Side-chain requirements of a nanobody against lysozyme M1

The nanobody covers a surface of lysozyme M1, a 1,4-beta-N-acetylmuramidase from Eubacteriales, that is built largely from loops, with contributions from helices and strands. Aromatic side chains lie there among charged and polar ones. All structures and binding effects described here come from computation, and none has been measured.

Target sequence: MRGIDISQFQGNVNFSKVKKSGIEFVMIRAGFGRYETQRDPYFERNYKAAKAAGFHVGAYWYSYAQSVDDAKQEAKVCMKIINGKQFDFPIFFDLEERSQFAKGRDHCDGLVKAFCGELEKNGWFAGLYISRSPLQTYISPTVAKRYALWVAEYGSRCNYGGSYGIWQYSSTGRVSGISGNVDLDVSSVDYPSVIRKGGFNGYAKGSDKKSVDTLAREVLSGKWGNGAERKKRLTAAGYDYAKVQKRVNELLR

Starting nanobody sequence: EVQLVESGGGLVQPGGSLTLSCAASGFTFSNYSMAWYRQAPGKKRELVAGITPNGYTAYADSVKGRFTISRDNAKNSVYLQMNSLRAEDTAVYYCAAREAGRSRREGDYDYWGQGTLVTVSS

This is the structural model for those sequences.
């Protein structure tokens, strides 16, 4: 799944043109630091416009935290800013300050656990954004596996040997609808399904499933096959065939 | 117009002290990370010290314990207190500003000052 990540630095984005370029998800900066006034001034506009254009949407928070308590405060501010919104991609802790790495692995692990732990307590699907080299040096394998992982390494491949969900592979992308450089991403995880099935990030649990009405209209368009094959396909996908067929019969009247 | 104006450079004996100042204008100072870089003749520009919008500091190993970066948001200014100066601290010192929370490669500062010369000599 191809995506981008944006902040106020990208200015006004034409999401219709971005969508036509084959981009499917947008990671949006919500803010930085530990104060509500540090909200990204484009966050509300970017969220509304990306959702309206039908993108999958996630968010990230740029950290300046230098203690566990500071990271918890950042999480609380981040949650105030994203409150009431729906994200079918994770909420990422953006860890990239050299002063954070200089304090060592135990410090960085502590920051990640503090921020992501606060988010998880409140129903948010949390993750870590970090560059590949600091990831290997300053994050333990346990923490790296615990949360969603978004790795930055610019080039033709990501050389991180562990599992990750999102790779940021360029900071100099050119995408129709955006003036200047934009970060380019690829997701190897179906986060929309995971998040909606689990009921995270403002979605109801099981919201990854199509409605009976939607399925019935797909049946009428020929998507699910006929007779016994229709029943088999719908049942294998975890749907109630009888309810769907009832709705199909209602729409044919 | 954005401006970063350094001052306080000069000639000092080894073991001496200097305070560098950088006055900033043309942007919301409190939303920027500030840094001091230096460049000695024939060498690449190197980070000396940085300070985040929230006041956290970082130092190059070569200056830890001798140099202190600070900021005064009310005066739109950043300072570098340099103590126990050595001959190897001789360089042009540059003030730099980077917008907070913006990912970038090292050295990708938005604004740079003209520099102030520090000479440590007997």
């Amino acid at each position: 799944m191809r995506g981008i990540d944006i902040s106020q630095f990208q200015g006004n984005v034409n999401f219709s043109k971005v969508k036509k370029s084959g981009i499917e998800f947008v990671m949006i900066r919500a803010g930085f630091g530990r104060y509500e006034t540090q909200r990204d001034p484009y966050f509300e506009r970017n969220y509304k416009a990306a959702k309206a254009a039908g993108f999958h949407v996630g968010a990230y928070w740029y950290s300046y935290a230098q203690s566990v308590d500071d990271a918890k405060q950042e999480a609380k501010v981040c949650m105030k800013i994203i409150n009431g919104k729906q994200f079918d991609f994770p909420i990422f802790f953006d860890l990239e300050e050299r002063s954070q790495f200089a304090k060592g692995r135990d410090h960085c692990d502590g920051l990640v656990k503090a921020f992501c732990g606060e988010l998880e307590k409140n129903g948010w699907f949390a993750g870590l954004y970090i560059s590949r080299s600091p990831l290997q040096t300053y994050i333990s394998p346990t923490v790296a596996k615990r949360y969603a992982l978004w790795v930055a390494e610019y080039g033709s491949r990501c050389n991180y040997g562990g599992s990750y969900g999102i790779w940021q592979y360029s900071s100099t992308g050119r995408v129709s609808g955006i003036s200047g450089n934009v970060d380019l991403d690829v997701s190897s995880v179906d986060y929309p399904s995971v998040i909606r099935k689990g009921g995270f990030n403002g979605y109801a649990k099981g919201s990854d499933k199509k409605s009976v009405d939607t399925l019935a209209r797909e049946v009428l368009s020929g998507k699910w096959g006929n007779g016994a094959e229709r029943k088999k396909r719908l049942t294998a996908a975890g749907y109630d065939y009888a309810k769907v067929q009832k709705r199909v019969n209602e729409l044919l009247r | 117009e954005v401006q970063l104006v350094e001052s306080g450079g000069g000639l000092v004996q080894p073991g001496g002290s200097l305070t560098l100042s950088c006055a900033a204008s043309g942007f919301t100072f409190s939303n920027y990370s500030m840094a001091w870089y230096r460049q000695a003749p024939g060498k690449k520009r190197e980070l000396v010290a940085g300070i985040t919008p929230n006041g956290y500091t970082a130092y190059a190993d070569s200056v830890k314990g001798r140099f202190t970066i600070s900021r005064d948001n009310a005066k739109n200014s950043v300072y570098l207190q340099m103590n126990s100066l050595r001959a190897e601290d001789t360089a042009v010192y540059y003030c730099a500003a980077r917008e907070a929370g913006r990912s970038r490669r090292e050295g990708d500062y938005d604004y740079w000052g003209q520099g102030t010369l520090v000479t440590v000599s007997s």

Residues are numbered sequentially along each chain, without an antibody numbering scheme. The nanobody's binding loops are called CDR1, CDR2 and CDR3. Each variant is made from and compared with the template, the best design so far, which is initially the starting nanobody.

(1) The first variant changes glutamate 99 to aspartate and glutamate 106 to serine, both in CDR3. Glu99 hydrogen-bonds to target Gln8, while Glu106 has no lasting contact with the target. Predicted affinity decreases. No reliable bound arrangement emerges; the shorter aspartate may fail to reach Gln8, but the two edits cannot be judged separately.

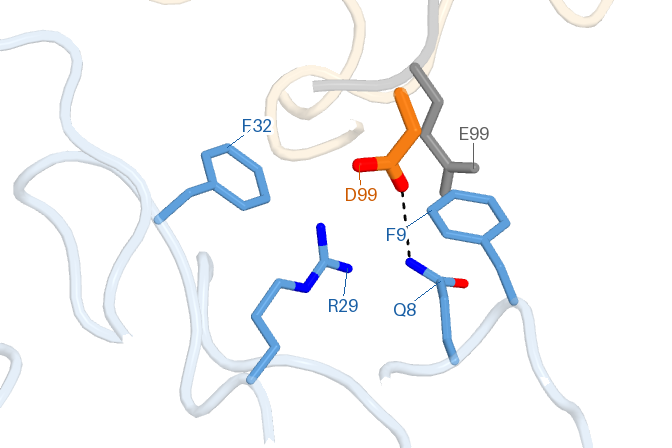
Glutamate 99 to aspartate near target Gln8 and Phe9, with the old side chain gray, the new one orange and target residues blue. These views use one predicted model apiece and draw its polar contacts as dashes; some don't hold up in repeat predictions, and the text doesn't count them.

(2) Serine 33 to lysine in CDR1 is paired with alanine 100 to valine in CDR3. Ser33 grazes target Tyr64, and Ala100 rests against target Phe32 and Tyr64 while its backbone hydrogen-bonds to Arg29. The pair is predicted to weaken binding. The variant cannot be placed with confidence, and either larger side chain could be crowding the target's aromatic rings.

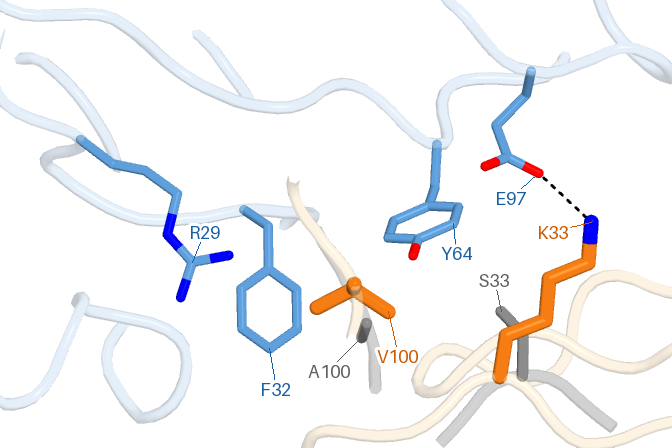
Serine 33 to lysine and alanine 100 to valine, with target Arg29, Phe32, Tyr64 and Glu97.

(3) Glycine 101 to phenylalanine alters a CDR3 residue whose backbone hydrogen-bonds to target Arg29 and Tyr64. This variant is expected to be a weaker binder. Its contacts are uncertain, but a backbone lying so close to the target plausibly leaves no room for a ring.

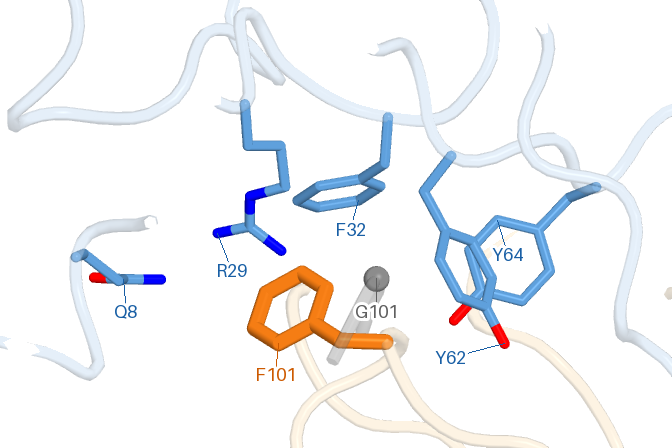
Glycine 101 to phenylalanine, laid onto the template's pose, near target Arg29, Tyr62 and Tyr64.

(4) Alanine 100 to asparagine replaces the methyl group that sits against target Phe32 and Tyr64. The edit is predicted to weaken binding, and no dependable complex results. A larger, polar amide probably suits these aromatic loop residues less well than a compact nonpolar group.

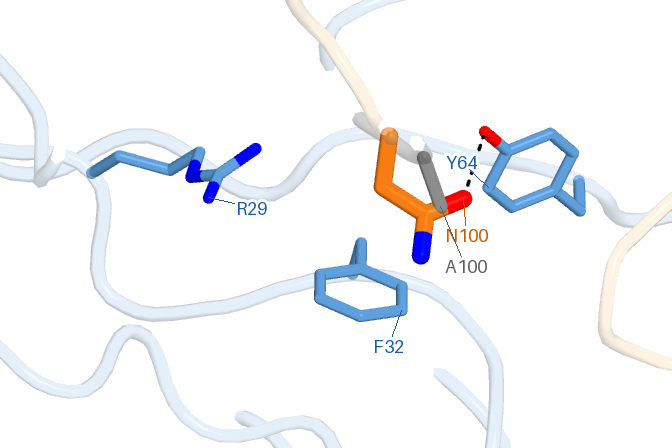
Alanine 100 to asparagine beside target Arg29, Phe32 and Tyr64.

(5) Glycine 101 to methionine adds a flexible side chain where the binder's backbone bonds to target Arg29 and Tyr64. Predicted affinity decreases, and the binding mode is unresolved. Since a flexible chain loses ground just as a rigid ring does, the likely problem is bulk or the loss of glycine's backbone freedom.

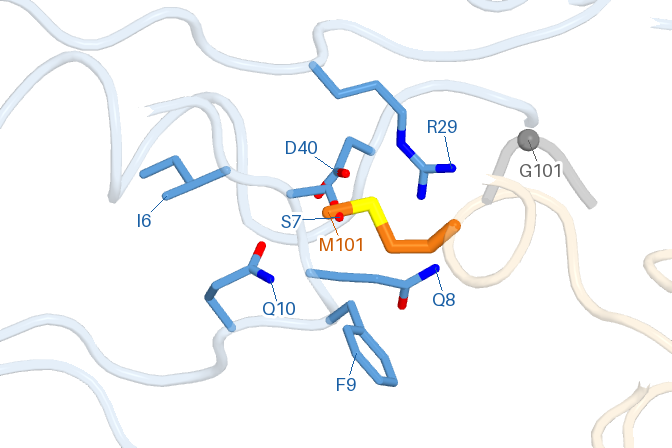
Glycine 101 to methionine, laid onto the template's pose, near target Gln8, Phe9 and Arg29.

(6) Serine 33 to methionine is combined with alanine 58 to valine in CDR2. Ser33 only brushes target Tyr64, and Ala58 has no consistent partner. Predicted affinity increases, and both edits enter the template. Met33 makes no persistent contact here, and Val58 just reaches target Ser99. Elsewhere, binder Tyr56 gains packing against target Lys103, while binder Ala100 loses its backbone bond to Arg29. Added nonpolar bulk may adjust how the loops sit, but the contacts neither explain the gain clearly nor assign it to one edit.

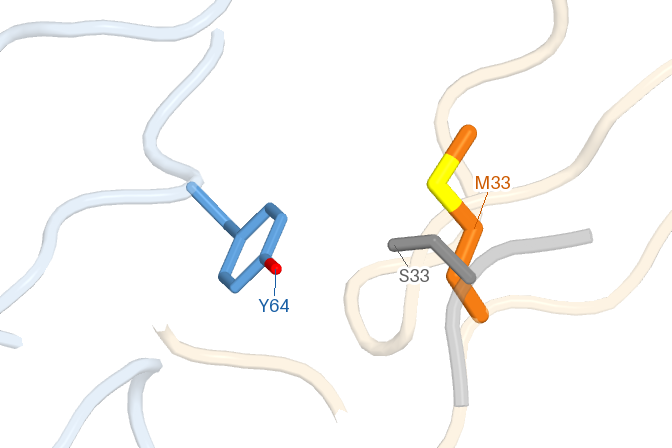
Serine 33 to methionine, shown with target Tyr64.

(7) Tyrosine 56 to arginine replaces a CDR2 ring that lies against target Gln66, Ser99 and Lys103. The variant is expected to be a much weaker binder. No trustworthy arrangement is found, though a long, positively charged side chain may be poorly tolerated near Lys103.

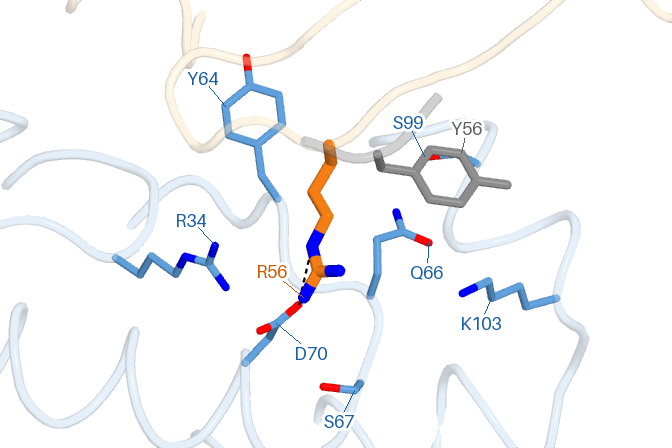
Tyrosine 56 to arginine among target Gln66, Asp70, Ser99 and Lys103.

(8) Proline 53 to threonine edits a CDR2 residue nestled against target Phe32 and Tyr64. Predicted affinity decreases sharply. The new contacts cannot be established, but proline probably supplies both a nonpolar surface and a backbone constraint that threonine does not reproduce.

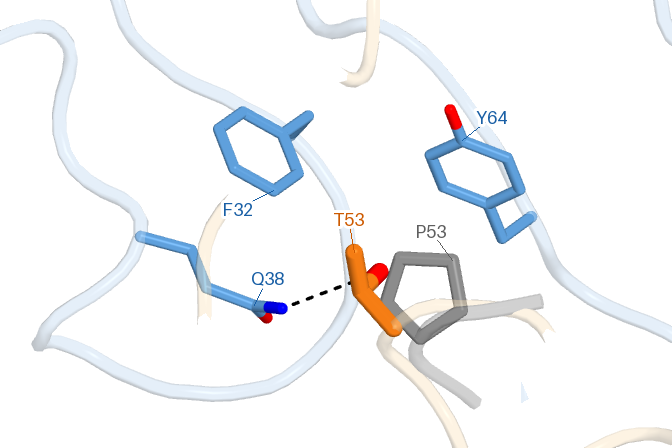
Proline 53 to threonine near target Phe32, Gln38 and Tyr64.

(9) Asparagine 54 to tyrosine changes the next CDR2 residue, which touches target Arg34 and Tyr64 and makes a backbone hydrogen bond to Arg34. The edit is predicted to weaken binding. Tyr54 contacts target Gly33, Arg34, Tyr35 and Tyr64, and hydrogen-bonds to Gln38 and the Arg34 backbone. Binder Tyr56 gains a hydrogen bond to target Asp70 but leaves Lys103, and binder Pro53 leaves Phe32. The ring may win its contacts at the cost of displacing the rest of the loop.

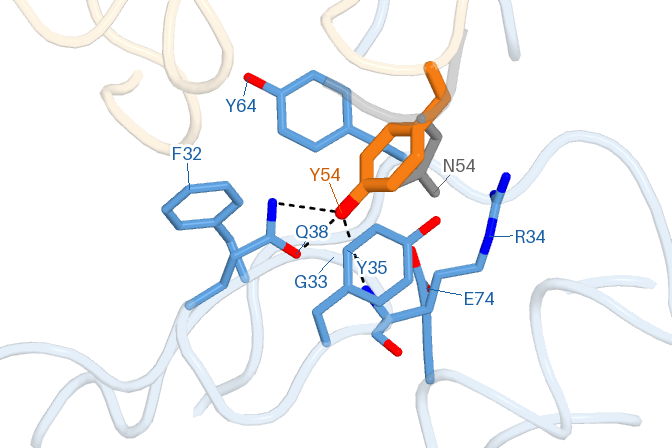
Asparagine 54 to tyrosine, with target Gly33, Arg34, Tyr35, Gln38 and Tyr64.

(10) Glycine 101 to tyrosine places a hydroxyl-bearing ring at the position whose backbone bonds to target Arg29 and Tyr64. Predicted affinity decreases greatly, and the nanobody has no well-defined placement. The hydroxyl evidently offers no rescue, consistent with a position that has little space for a side chain.

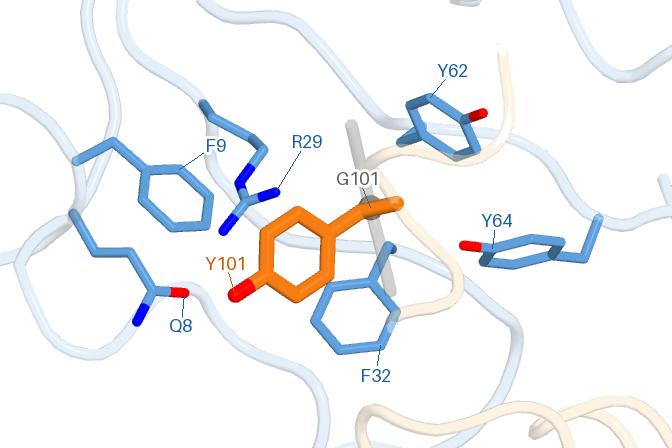
Glycine 101 to tyrosine near target Arg29, Phe32, Tyr62 and Tyr64.

(11) Glutamate 99 to leucine removes the charge from a CDR3 residue that, in the current template, leans on target Phe9. This is predicted to weaken binding substantially, with no reliable complex to inspect. Although leucine might seem to suit a phenylalanine, the site may need a polar tip long enough to reach neighboring Gln8.

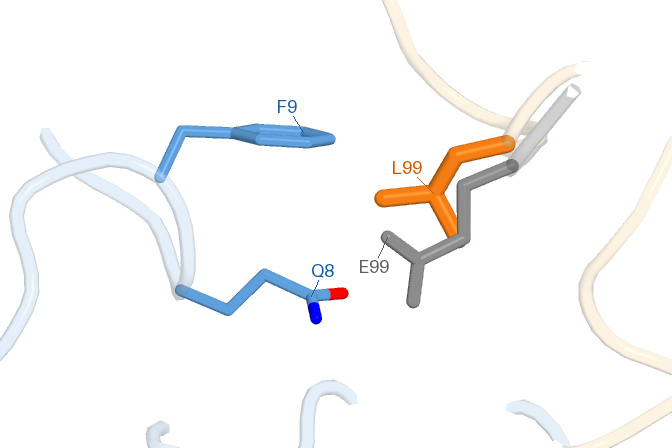
Glutamate 99 to leucine beside target Gln8 and Phe9.

(12) Serine 103 to tyrosine replaces a CDR3 side chain that hydrogen-bonds to target Glu96. The variant is expected to be a stronger binder and becomes the template. Tyr103 lacks that bond and only skims target Tyr62 and Glu96, while binder Tyr56 loses contact with Lys103. These contacts do not account for the improvement.

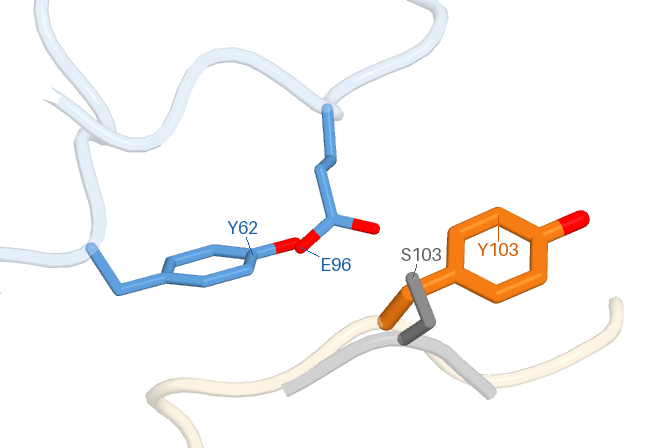
Serine 103 to tyrosine, with target Tyr62 and Glu96.

(13) Tyrosine 56 to glycine removes the CDR2 ring, which now rests on target Gln66. Predicted affinity increases greatly, and the edit is carried forward. Gly56 has only glancing contact with target Gln66 and Ser99. However, binder Asn54 gains a hydrogen bond to the target Tyr64 backbone, and binder Val58 settles against target Arg98 and Ser99, although Pro53 loses contact with Phe32. Removing the side chain probably lets its neighbors in the loop fit more closely.

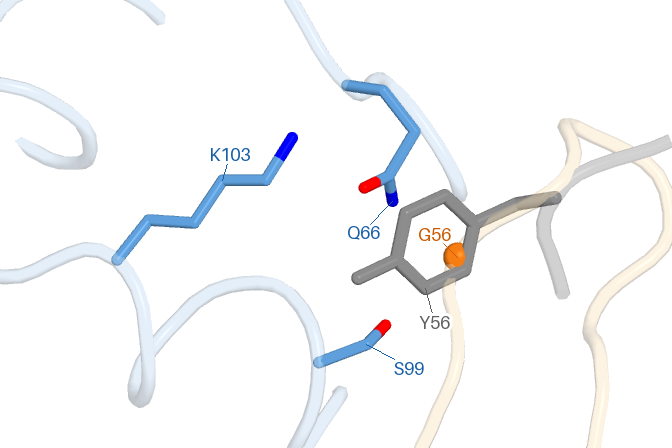
Tyrosine 56 to glycine near target Gln66, Ser99 and Lys103.

(14) Glycine 56 to asparagine introduces a modest polar side chain where the template scarcely meets target Gln66 and Ser99. The edit is predicted to weaken binding markedly, so glycine stays. Asn56 contacts Gln66 and hydrogen-bonds to the target Tyr64 backbone. Binder Asn54 loses its bonds to that backbone and to Asp70, instead meeting target Gly33 and the Arg34 backbone, and binder Met33 comes away from Tyr64. The new amide appears to compete with Asn54 and displace it from a more favorable arrangement.

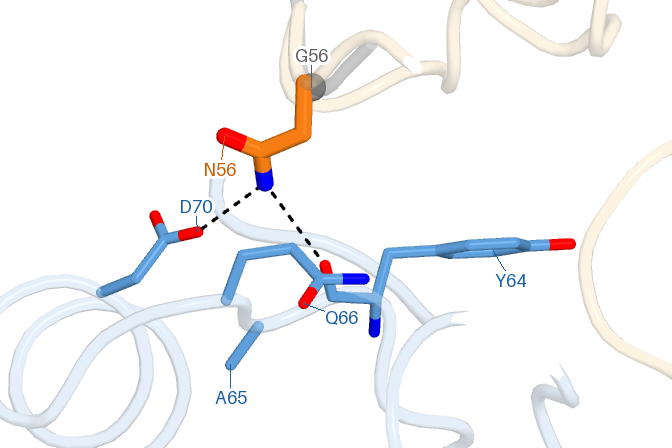
Glycine 56 to asparagine, with the template laid onto the variant's pose, near target Tyr64, Gln66 and Asp70.

The best design overall is variant 13, which carries serine 33 to methionine, tyrosine 56 to glycine, alanine 58 to valine and serine 103 to tyrosine. It is expected to be a much stronger binder than the starting nanobody, and its interface is modelled with confidence.

Final nanobody sequence: EVQLVESGGGLVQPGGSLTLSCAASGFTFSNYMMAWYRQAPGKKRELVAGITPNGGTVYADSVKGRFTISRDNAKNSVYLQMNSLRAEDTAVYYCAAREAGRYRREGDYDYWGQGTLVTVSS

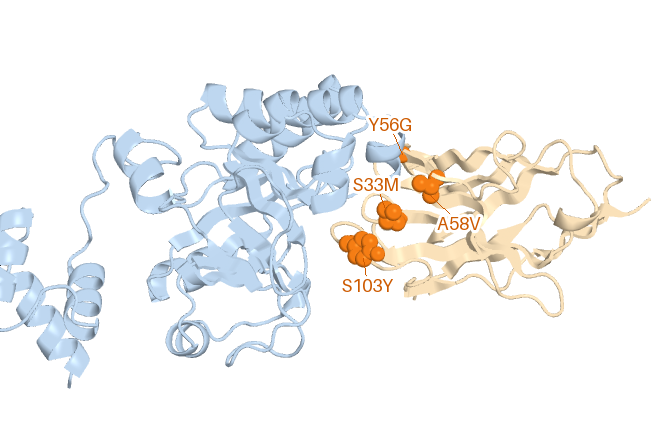
The whole final complex, with the target pale blue, the binder pale orange and side chains that differ from the start as orange spheres.

The predictions favor a binder that fits closely around target Tyr64 and Phe32. Binder Met33, Thr52, Pro53, Asn54 and Ala100 surround Tyr64, while Asn31 and Ala100 cover Phe32. In CDR3, the preferred residues are glutamate at 99, reaching target Gln8 and Phe9, a small nonpolar alanine at 100, and glycine at 101, whose backbone bonds to target Arg29 and Tyr64. Tyrosine is favored over serine at 103, for reasons that remain unclear.

In CDR2, the predictions favor proline at 53, glycine at 56, and asparagine at 54, which hydrogen-bonds to target Asp70, Glu74 and the Tyr64 backbone. Valine at 58, against target Arg98 and Ser99, and methionine at 33 in CDR1 are supported only as a pair. The edits to avoid are those that add bulk at 54, 56, 100 or 101, or give up the proline at 53 or the glutamate at 99. On this surface, extra contacts at one residue can lower predicted affinity when they appear to disturb the fit of its neighbors.